Editing an antibody Fv against a phage tail assembly chaperone

The binder covers a mostly helical surface near the N-terminus of a Caudoviricetes tail assembly chaperone, where acidic side chains lie among hydrophobic ones. Every structure and change in binding here comes from computation, not experiment.

Target: MAIAEAVLFKASVLDSRMRMPDDISDLEFKIESWASVFTHAGGMWLLESIAAVDHHYQTSRYALMPKDVVDYVHRLPMDSSRERLQEWILGQGRHPFAQNVQTMAGMEFNQSGDPEQAKVEYQRWLVDNLDELTDRIYGRWTEGVAKIKGQAVRSSVLDPYGLADVLKVEA

Starting Fv: VH: EVQLQESGPSLVKPSQTLSLTCSVTGDSLPYSGWSWIRKFPGNKLEYMGYIRGDGDTRYHPSLKSRISITRDTSKNQYYLQLNSVTTEDTATYYCASLVQYVWGAGTTVTVSS VL: DIVLTQSPATLSVTPGDSVSLSCRASQSIQNDVHWYQQKSHESPRLLIKYASTLYSGIPSRFSGSGSGTDFTLSINSVETEDFGMYFCQQKKTNPVTFGGGTKLEIK

Backbone model:
């Protein structure tokens, strides 16, 4: 429910085709319909799903579909080797304004005020911290999947507390 | 899990503005929407209005002239203002989501001279 | 506005009894009725959504039925923790409205 509500309302701000219904029952139905897809997909996280919306509208002119969010989040290498996760991490250097790696790892990059220099520094930071970033992301992702499938899952679709608690990040 | 807590004055004089705060903690989200609902003496519930995840508001038509619902997303706080109150506005005020089915504990406001 | 009329206003029962609470809408709302329980000093808790769908974590002794204008909440074998207020609500048509409530009390 929470991931779907955030994704849909963010998309509605960016895309007039994604206007949300005025009636609360129609609103709930739309949110539940998207939430059902995310629940059945598993392995969905709030901040990563919100980032999927930004990614979609940076790369596509089509209205957002639930699969666009699922596919983006699942391209994070949860079921892949450590090497594939490292390739994904280094690839994020092309998107210095998307803070997915920092959020998922619970590690902060302190950028300079110069945007072009900040891009270079971010790419360097990813390389210099690759092993620690990998360890943190891989551990959290595998723990998140276990919590979704495990007996003590509080939210099968969300693990923002795991990320927020470790990061000590302000929301 | 989302947790909601209402706060504000317990006593307001007639003709003044009632101002309440809903603080959202836990799995609180950017782009979330929240409603204000009140329960009168005699156990009658009234939906007052709703602020959407995009910031747009929807108000009960009978209150539209004197209600305002706003937010501060940096504090994850949501505010109710009700202008020109009378003794008929004495109630327990809740913030809630009618989509997530979560409710705050409520705060009782008495409007009296 | 859609008026929801709940009856009876008060229902006095002994634990173990089975009861039915009525909610009637002033016009058809299909299955858009949601039942809440509110105990003393607590916030409302959803029991049944969309007339008959039991909400997660709610005991199976609660059930709902009806469509159109006439709706019923049933409690099979009332337990001591079930006493309190019961409200029906619709949210299909703005503004959202609630029923006047039924008080379930111990005899």

HC and LC denote the binder's heavy and light chains, each numbered sequentially. The starting design is the first lead.

Round 1. The edits are HC Q100→R in CDR-H3, where glutamine hydrogen-bonds to target E5, and LC D32→S in CDR-L1, where aspartate hydrogen-bonds to target S25. Relative to the current lead, the pair strengthens the predicted interaction, and both are kept. HC R100 forms a salt bridge with E5 and packs against target A2, while LC S32 preserves the bond to S25. Either edit may help, since each makes the binder less negative opposite an acidic surface.

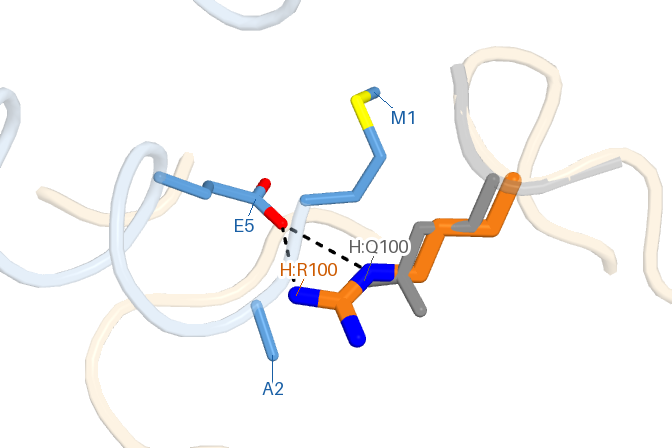
HC Q100→R by target A2 and E5, with the old side chain gray, the new one orange and target residues blue. Here and below, any dashes link polar atoms that lie close in one sampled model; some don't hold up in repeat predictions, and the text doesn't count them.

Round 2. HC R100→Q reverts the residue paired with target E5, and LC K92→R replaces a CDR-L3 lysine that pairs with target D26 and bonds to S25 through its backbone. Predicted binding deteriorates sharply, so the lead stands. The variant cannot be placed reliably. Losing the E5 salt bridge may contribute, as may the bulkier arginine.

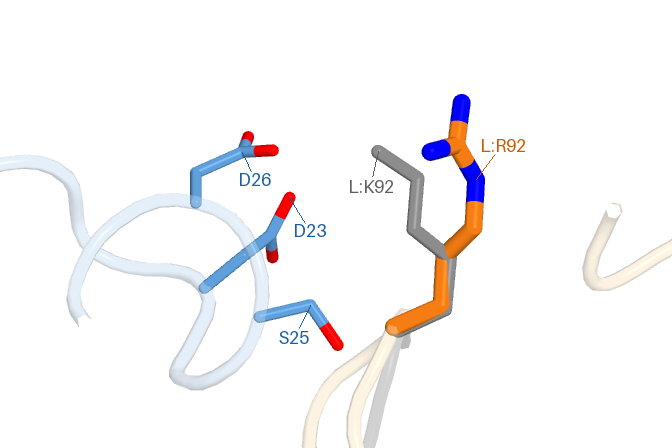
LC K92→R by target S25 and D26, overlaid on the earlier pose.

Round 3. HC P30→E alters a CDR-H1 proline resting against target I50. Against the current lead, predicted binding falls steeply, and the edit is dropped. No dependable pose emerges. Glutamate brings charge to a hydrophobic contact and, perhaps more importantly, removes the ring that constrains the loop's backbone.

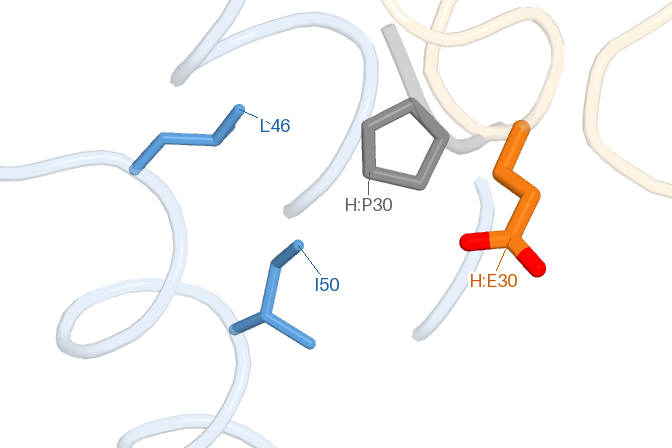
HC P30→E by target L46 and I50, overlaid on the earlier pose.

Round 4. HC P30→V puts a small hydrophobic residue in place of the same proline on target I50. In this binder, it is predicted to impair binding severely and is discarded. The pose is again uncertain, suggesting that proline supplies a shape that hydrophobicity cannot replace.

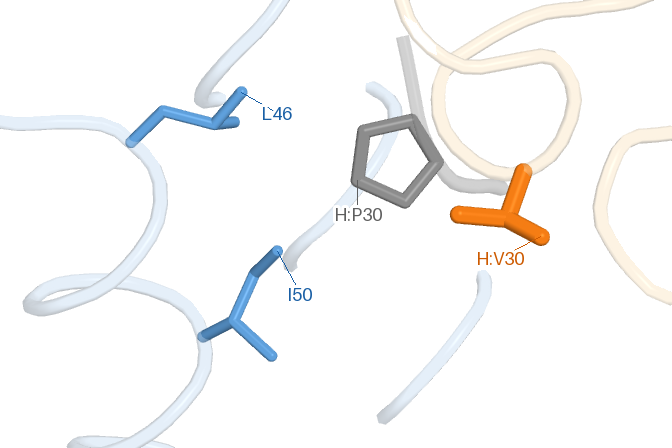
HC P30→V by target L46 and I50, overlaid on the earlier pose.

Round 5. HC P30→L, at the target I50 contact, comes with HC R100→K, where arginine meets target A2 and E5. Together they make the predicted interaction much weaker, and neither is retained. No convincing complex forms. Lysine keeps the positive charge, so losing proline is the likelier cause, though that is not isolated.

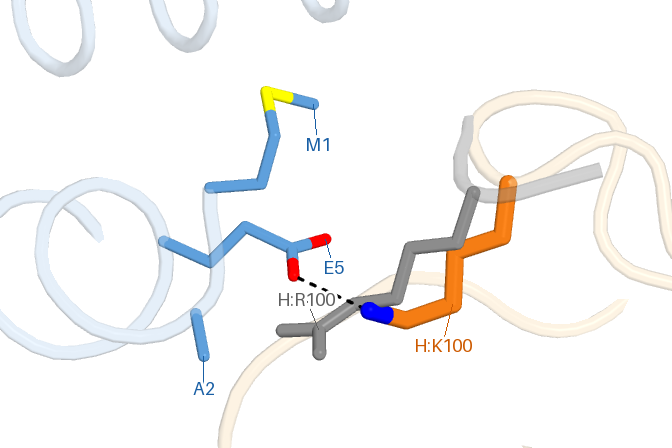
HC R100→K by target M1, A2 and E5.

Round 6. HC P30→W exchanges the proline on target I50 for the largest side chain. Computed binding deteriorates badly, leaving the lead unchanged. The model finds no trustworthy placement; the indole may crowd the site without restoring the backbone constraint.

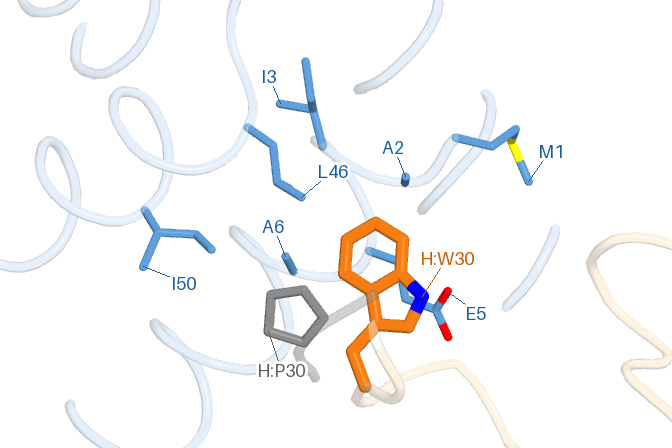
HC P30→W by target A6, L46 and I50, overlaid on the earlier pose.

Round 7. HC P30→Y, facing target I50, is paired with HC R52→Y in CDR-H2. That arginine lies against target F9, hydrogen-bonds to the M20 and P21 backbone, and pairs with D22. Predicted binding drops far below the current lead's, and both are dropped. The pose is unresolved, and since losing proline could explain that alone, we learn little about HC R52.

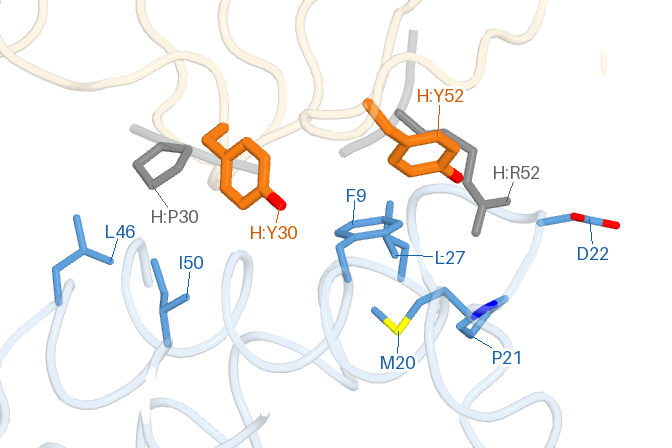
HC R52→Y and P30→Y by target F9, D22 and I50, overlaid on the earlier pose.

Round 8. LC Y50→A truncates a CDR-L2 tyrosine that packs against target E28 and hydrogen-bonds to it. The edit is predicted to improve binding and is carried forward. Alanine makes no lasting contact, and the LC S32 bond to target S25 and LC K92 bridge to target D26 disappear. However, HC P30, Y31 and V99 gain packing with target L167, V169 and M1, respectively. Removing the ring may let the Fv settle more favorably on its HC side.

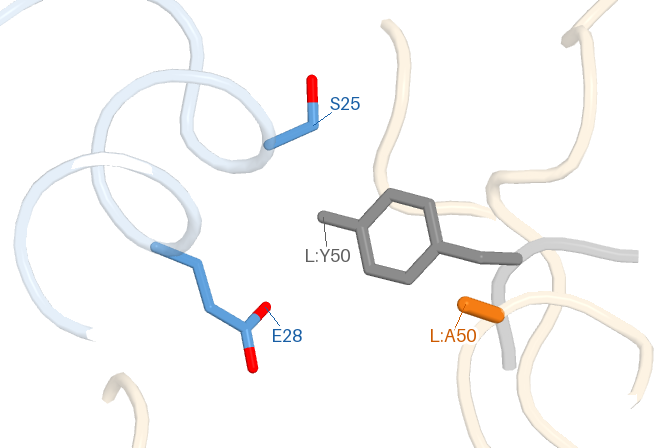
LC Y50→A by target S25 and E28.

Round 9. HC R52→Y replaces the arginine contacting target F9, P21 and D22, while HC Y101→G removes a CDR-H3 ring that packs on and hydrogen-bonds to target E28. The predicted interaction becomes much weaker, so the current lead stays. No reliable pose remains. Two anchors go at once, and glycine may also loosen the loop, so their effects are inseparable.

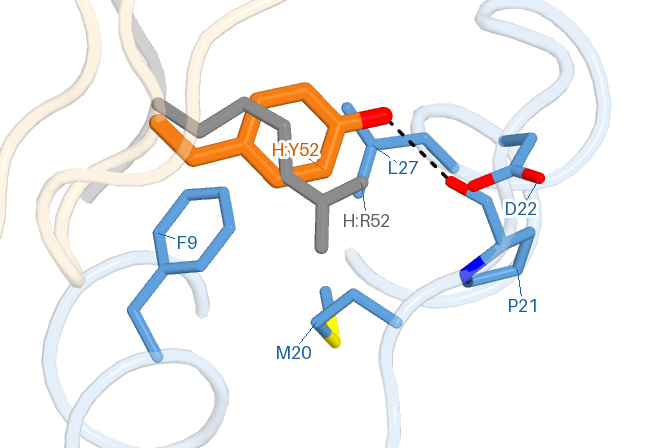
HC R52→Y by target F9, P21 and D22.

Round 10. HC Y31→R changes a CDR-H1 tyrosine lying across target A6, F9, K10 and V169; HC G53→S changes a CDR-H2 glycine that just grazes F9. Modelled binding deteriorates greatly, and both are discarded. The complex is poorly defined. Arginine could sit badly on a largely nonpolar patch beside a lysine, or serine could strain a turn suited to glycine.

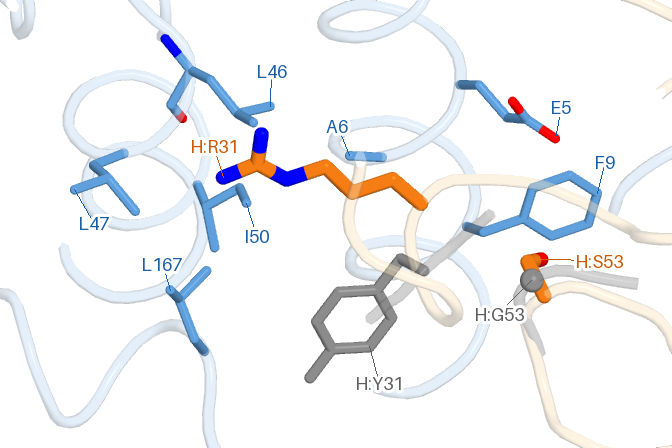
HC Y31→R and G53→S by target A6, F9 and I50, overlaid on the earlier pose.

Round 11. HC V99→L alters a CDR-H3 valine touching target M1, E5, E28 and I31. LC K91→T replaces a CDR-L3 lysine that packs on target I24 and pairs with E28. Predicted binding improves, and this becomes the current lead. HC L99 packs only against E28. LC T91 gives up the salt bridge but keeps I24 and makes backbone hydrogen bonds with target S25. Elsewhere, HC P30 gains target L46 and HC Y50 gains I24, while HC G33 loses its bond to E5. Better seating around I24 may explain the gain, but neither edit can claim it alone.

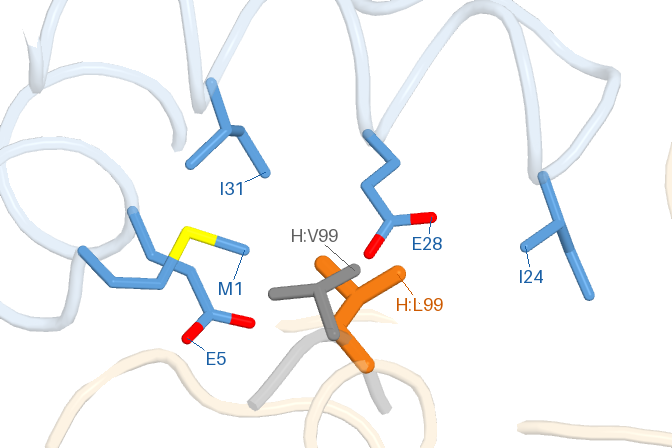
HC V99→L by target M1, E5, E28 and I31.

Round 12. HC D54→T replaces a CDR-H2 aspartate packed against target F9. This is predicted to impair binding greatly and is not kept. Threonine only brushes target F9, S12 and V13; HC R52 also loses its packing on F9, and HC P30 loses target L46 and I50. The spread of these losses suggests that aspartate supports the loop's shape.

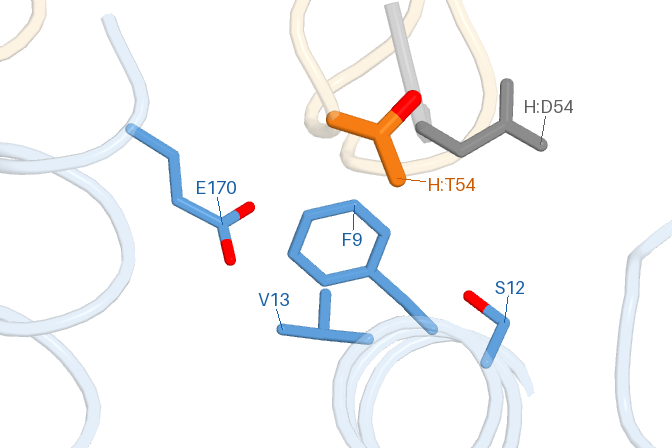
HC D54→T by target F9, S12 and V13.

Round 13. HC L98→F enlarges a CDR-H3 residue touching target I24. The predicted interaction is neither clearly stronger nor weaker, so leucine stays. Phenylalanine keeps I24 and reaches target L27: there seems to be room here, but little reward for filling it.

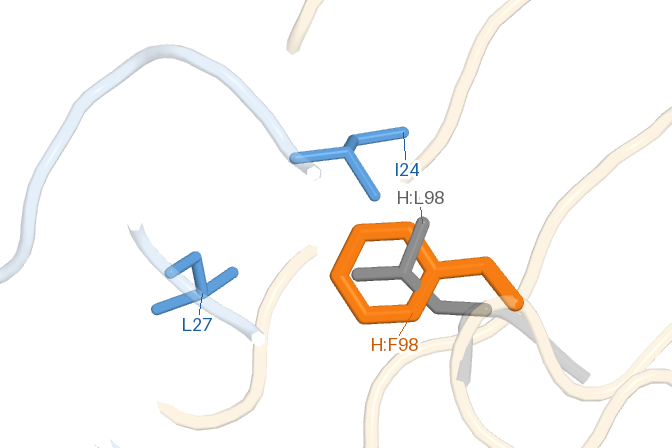
HC L98→F by target I24 and L27.

Round 14. HC L99→D changes the leucine against target E28, and LC V96→A shortens a CDR-L3 valine against target I24. Computed binding deteriorates markedly, and both are dropped. No credible pose is found. Aspartate probably repels E28, while alanine may leave a gap beside I24.

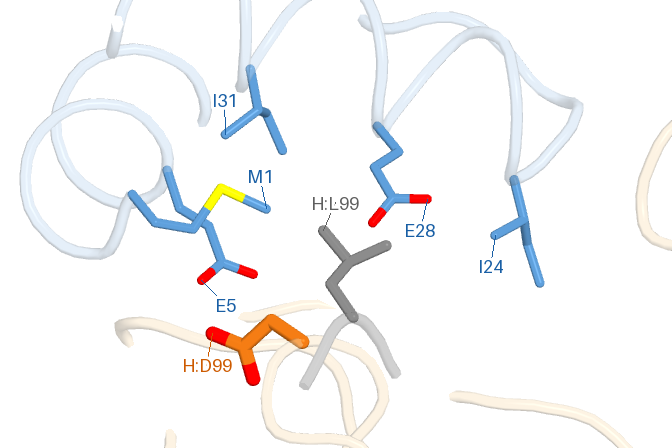
HC L99→D by target E5, I24 and E28, overlaid on the earlier pose.

Round 15. HC R58→H replaces a CDR-H2 arginine paired with target D22, and HC L98→T shrinks the residue on target I24. Predicted binding remains about level, and the current lead stands. Histidine packs against D22 without a salt bridge, threonine still touches I24, and HC P30 loses target I50. Both edited positions appear tolerant, unless their effects cancel.

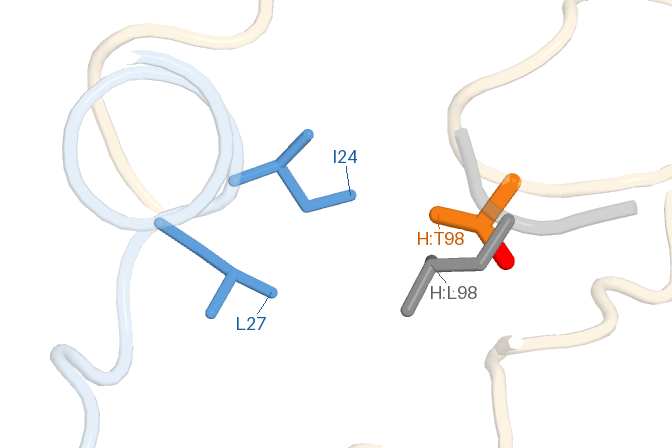
HC L98→T by target I24 and L27.

Round 16. HC P30→E, where proline now meets target L46 and I50, accompanies LC T91→Q, where threonine contacts target I24 and S25. The pair is predicted to impair binding heavily and is discarded. HC E30 makes no stable contact. LC Q91 retains threonine's contacts and hydrogen-bonds to target E28, but LC K49 loses its bridge to E28 and HC L98 loses I24. Given round 3, removing proline is the main suspect.

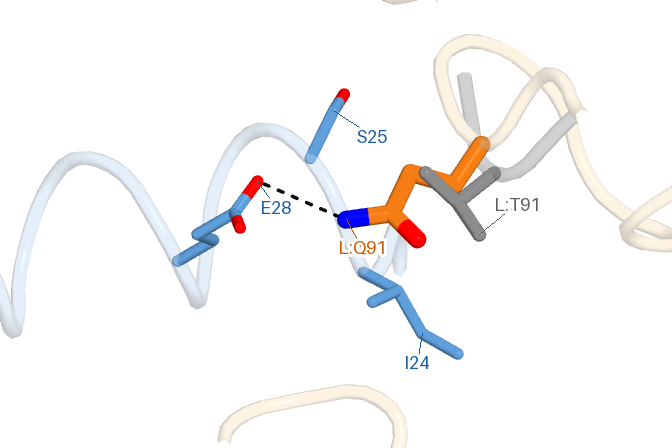
LC T91→Q by target I24, S25 and E28.

Round 17. Both edits lie in CDR-H2: HC Y50→R, where tyrosine packs on target I24 and bonds to the D22 backbone, and HC R52→L, where arginine packs on target F9 and M20 and bonds to the P21 backbone. The predicted interaction is weaker, so neither is kept. HC R50 forms a salt bridge with D22, HC L52 retains only F9, and HC D54 gains contact with target S12. HC D56 ends up near D22, like charge against like. That repulsion and the lost packing and backbone bonds probably outweigh the gains.

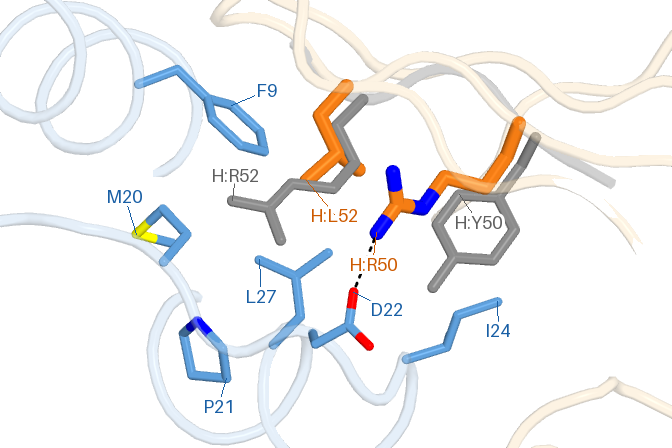
HC R52→L and Y50→R by target F9, P21, D22 and I24.

The best design is the round 11 lead, carrying HC V99→L and Q100→R with LC D32→S, Y50→A and K91→T. Its modelled interface is confident, and it is predicted to bind far better than the start.

Final Fv: VH: EVQLQESGPSLVKPSQTLSLTCSVTGDSLPYSGWSWIRKFPGNKLEYMGYIRGDGDTRYHPSLKSRISITRDTSKNQYYLQLNSVTTEDTATYYCASLLRYVWGAGTTVTVSS VL: DIVLTQSPATLSVTPGDSVSLSCRASQSIQNSVHWYQQKSHESPRLLIKAASTLYSGIPSRFSGSGSGTDFTLSINSVETEDFGMYFCQQTKTNPVTFGGGTKLEIK

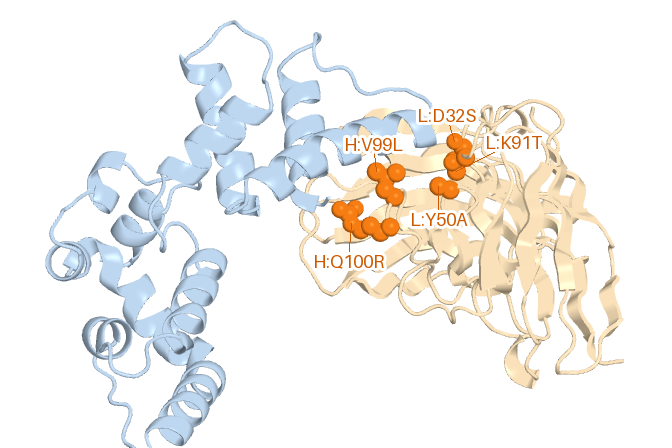
The final complex, with the target pale blue, the binder pale orange and side chains changed from the start as orange spheres.

For this target, the predictions favor hydrophobic cover with well-placed polar partners for its acids. The clearest preferences, from single edits, are proline at HC 30 against target L46 and I50, aspartate at HC 54 beside target F9, and alanine over tyrosine at LC 50. Paired edits suggest keeping aromatic HC Y31 and long HC R52 on target F9, and HC Y50, LC T91 and LC V96 around target I24, where HC 98 accepts various sizes. Among the target's acids, E5 is met by HC R100, D22 by the apparently replaceable HC R58, and E28 by nonpolar HC L99, hydrogen-bonding HC Y101 and framework LC K49, which also reaches E32. The predictions argue against replacing the proline, probably against putting an acid opposite E28, and against assuming that an extra contact or salt bridge means tighter binding.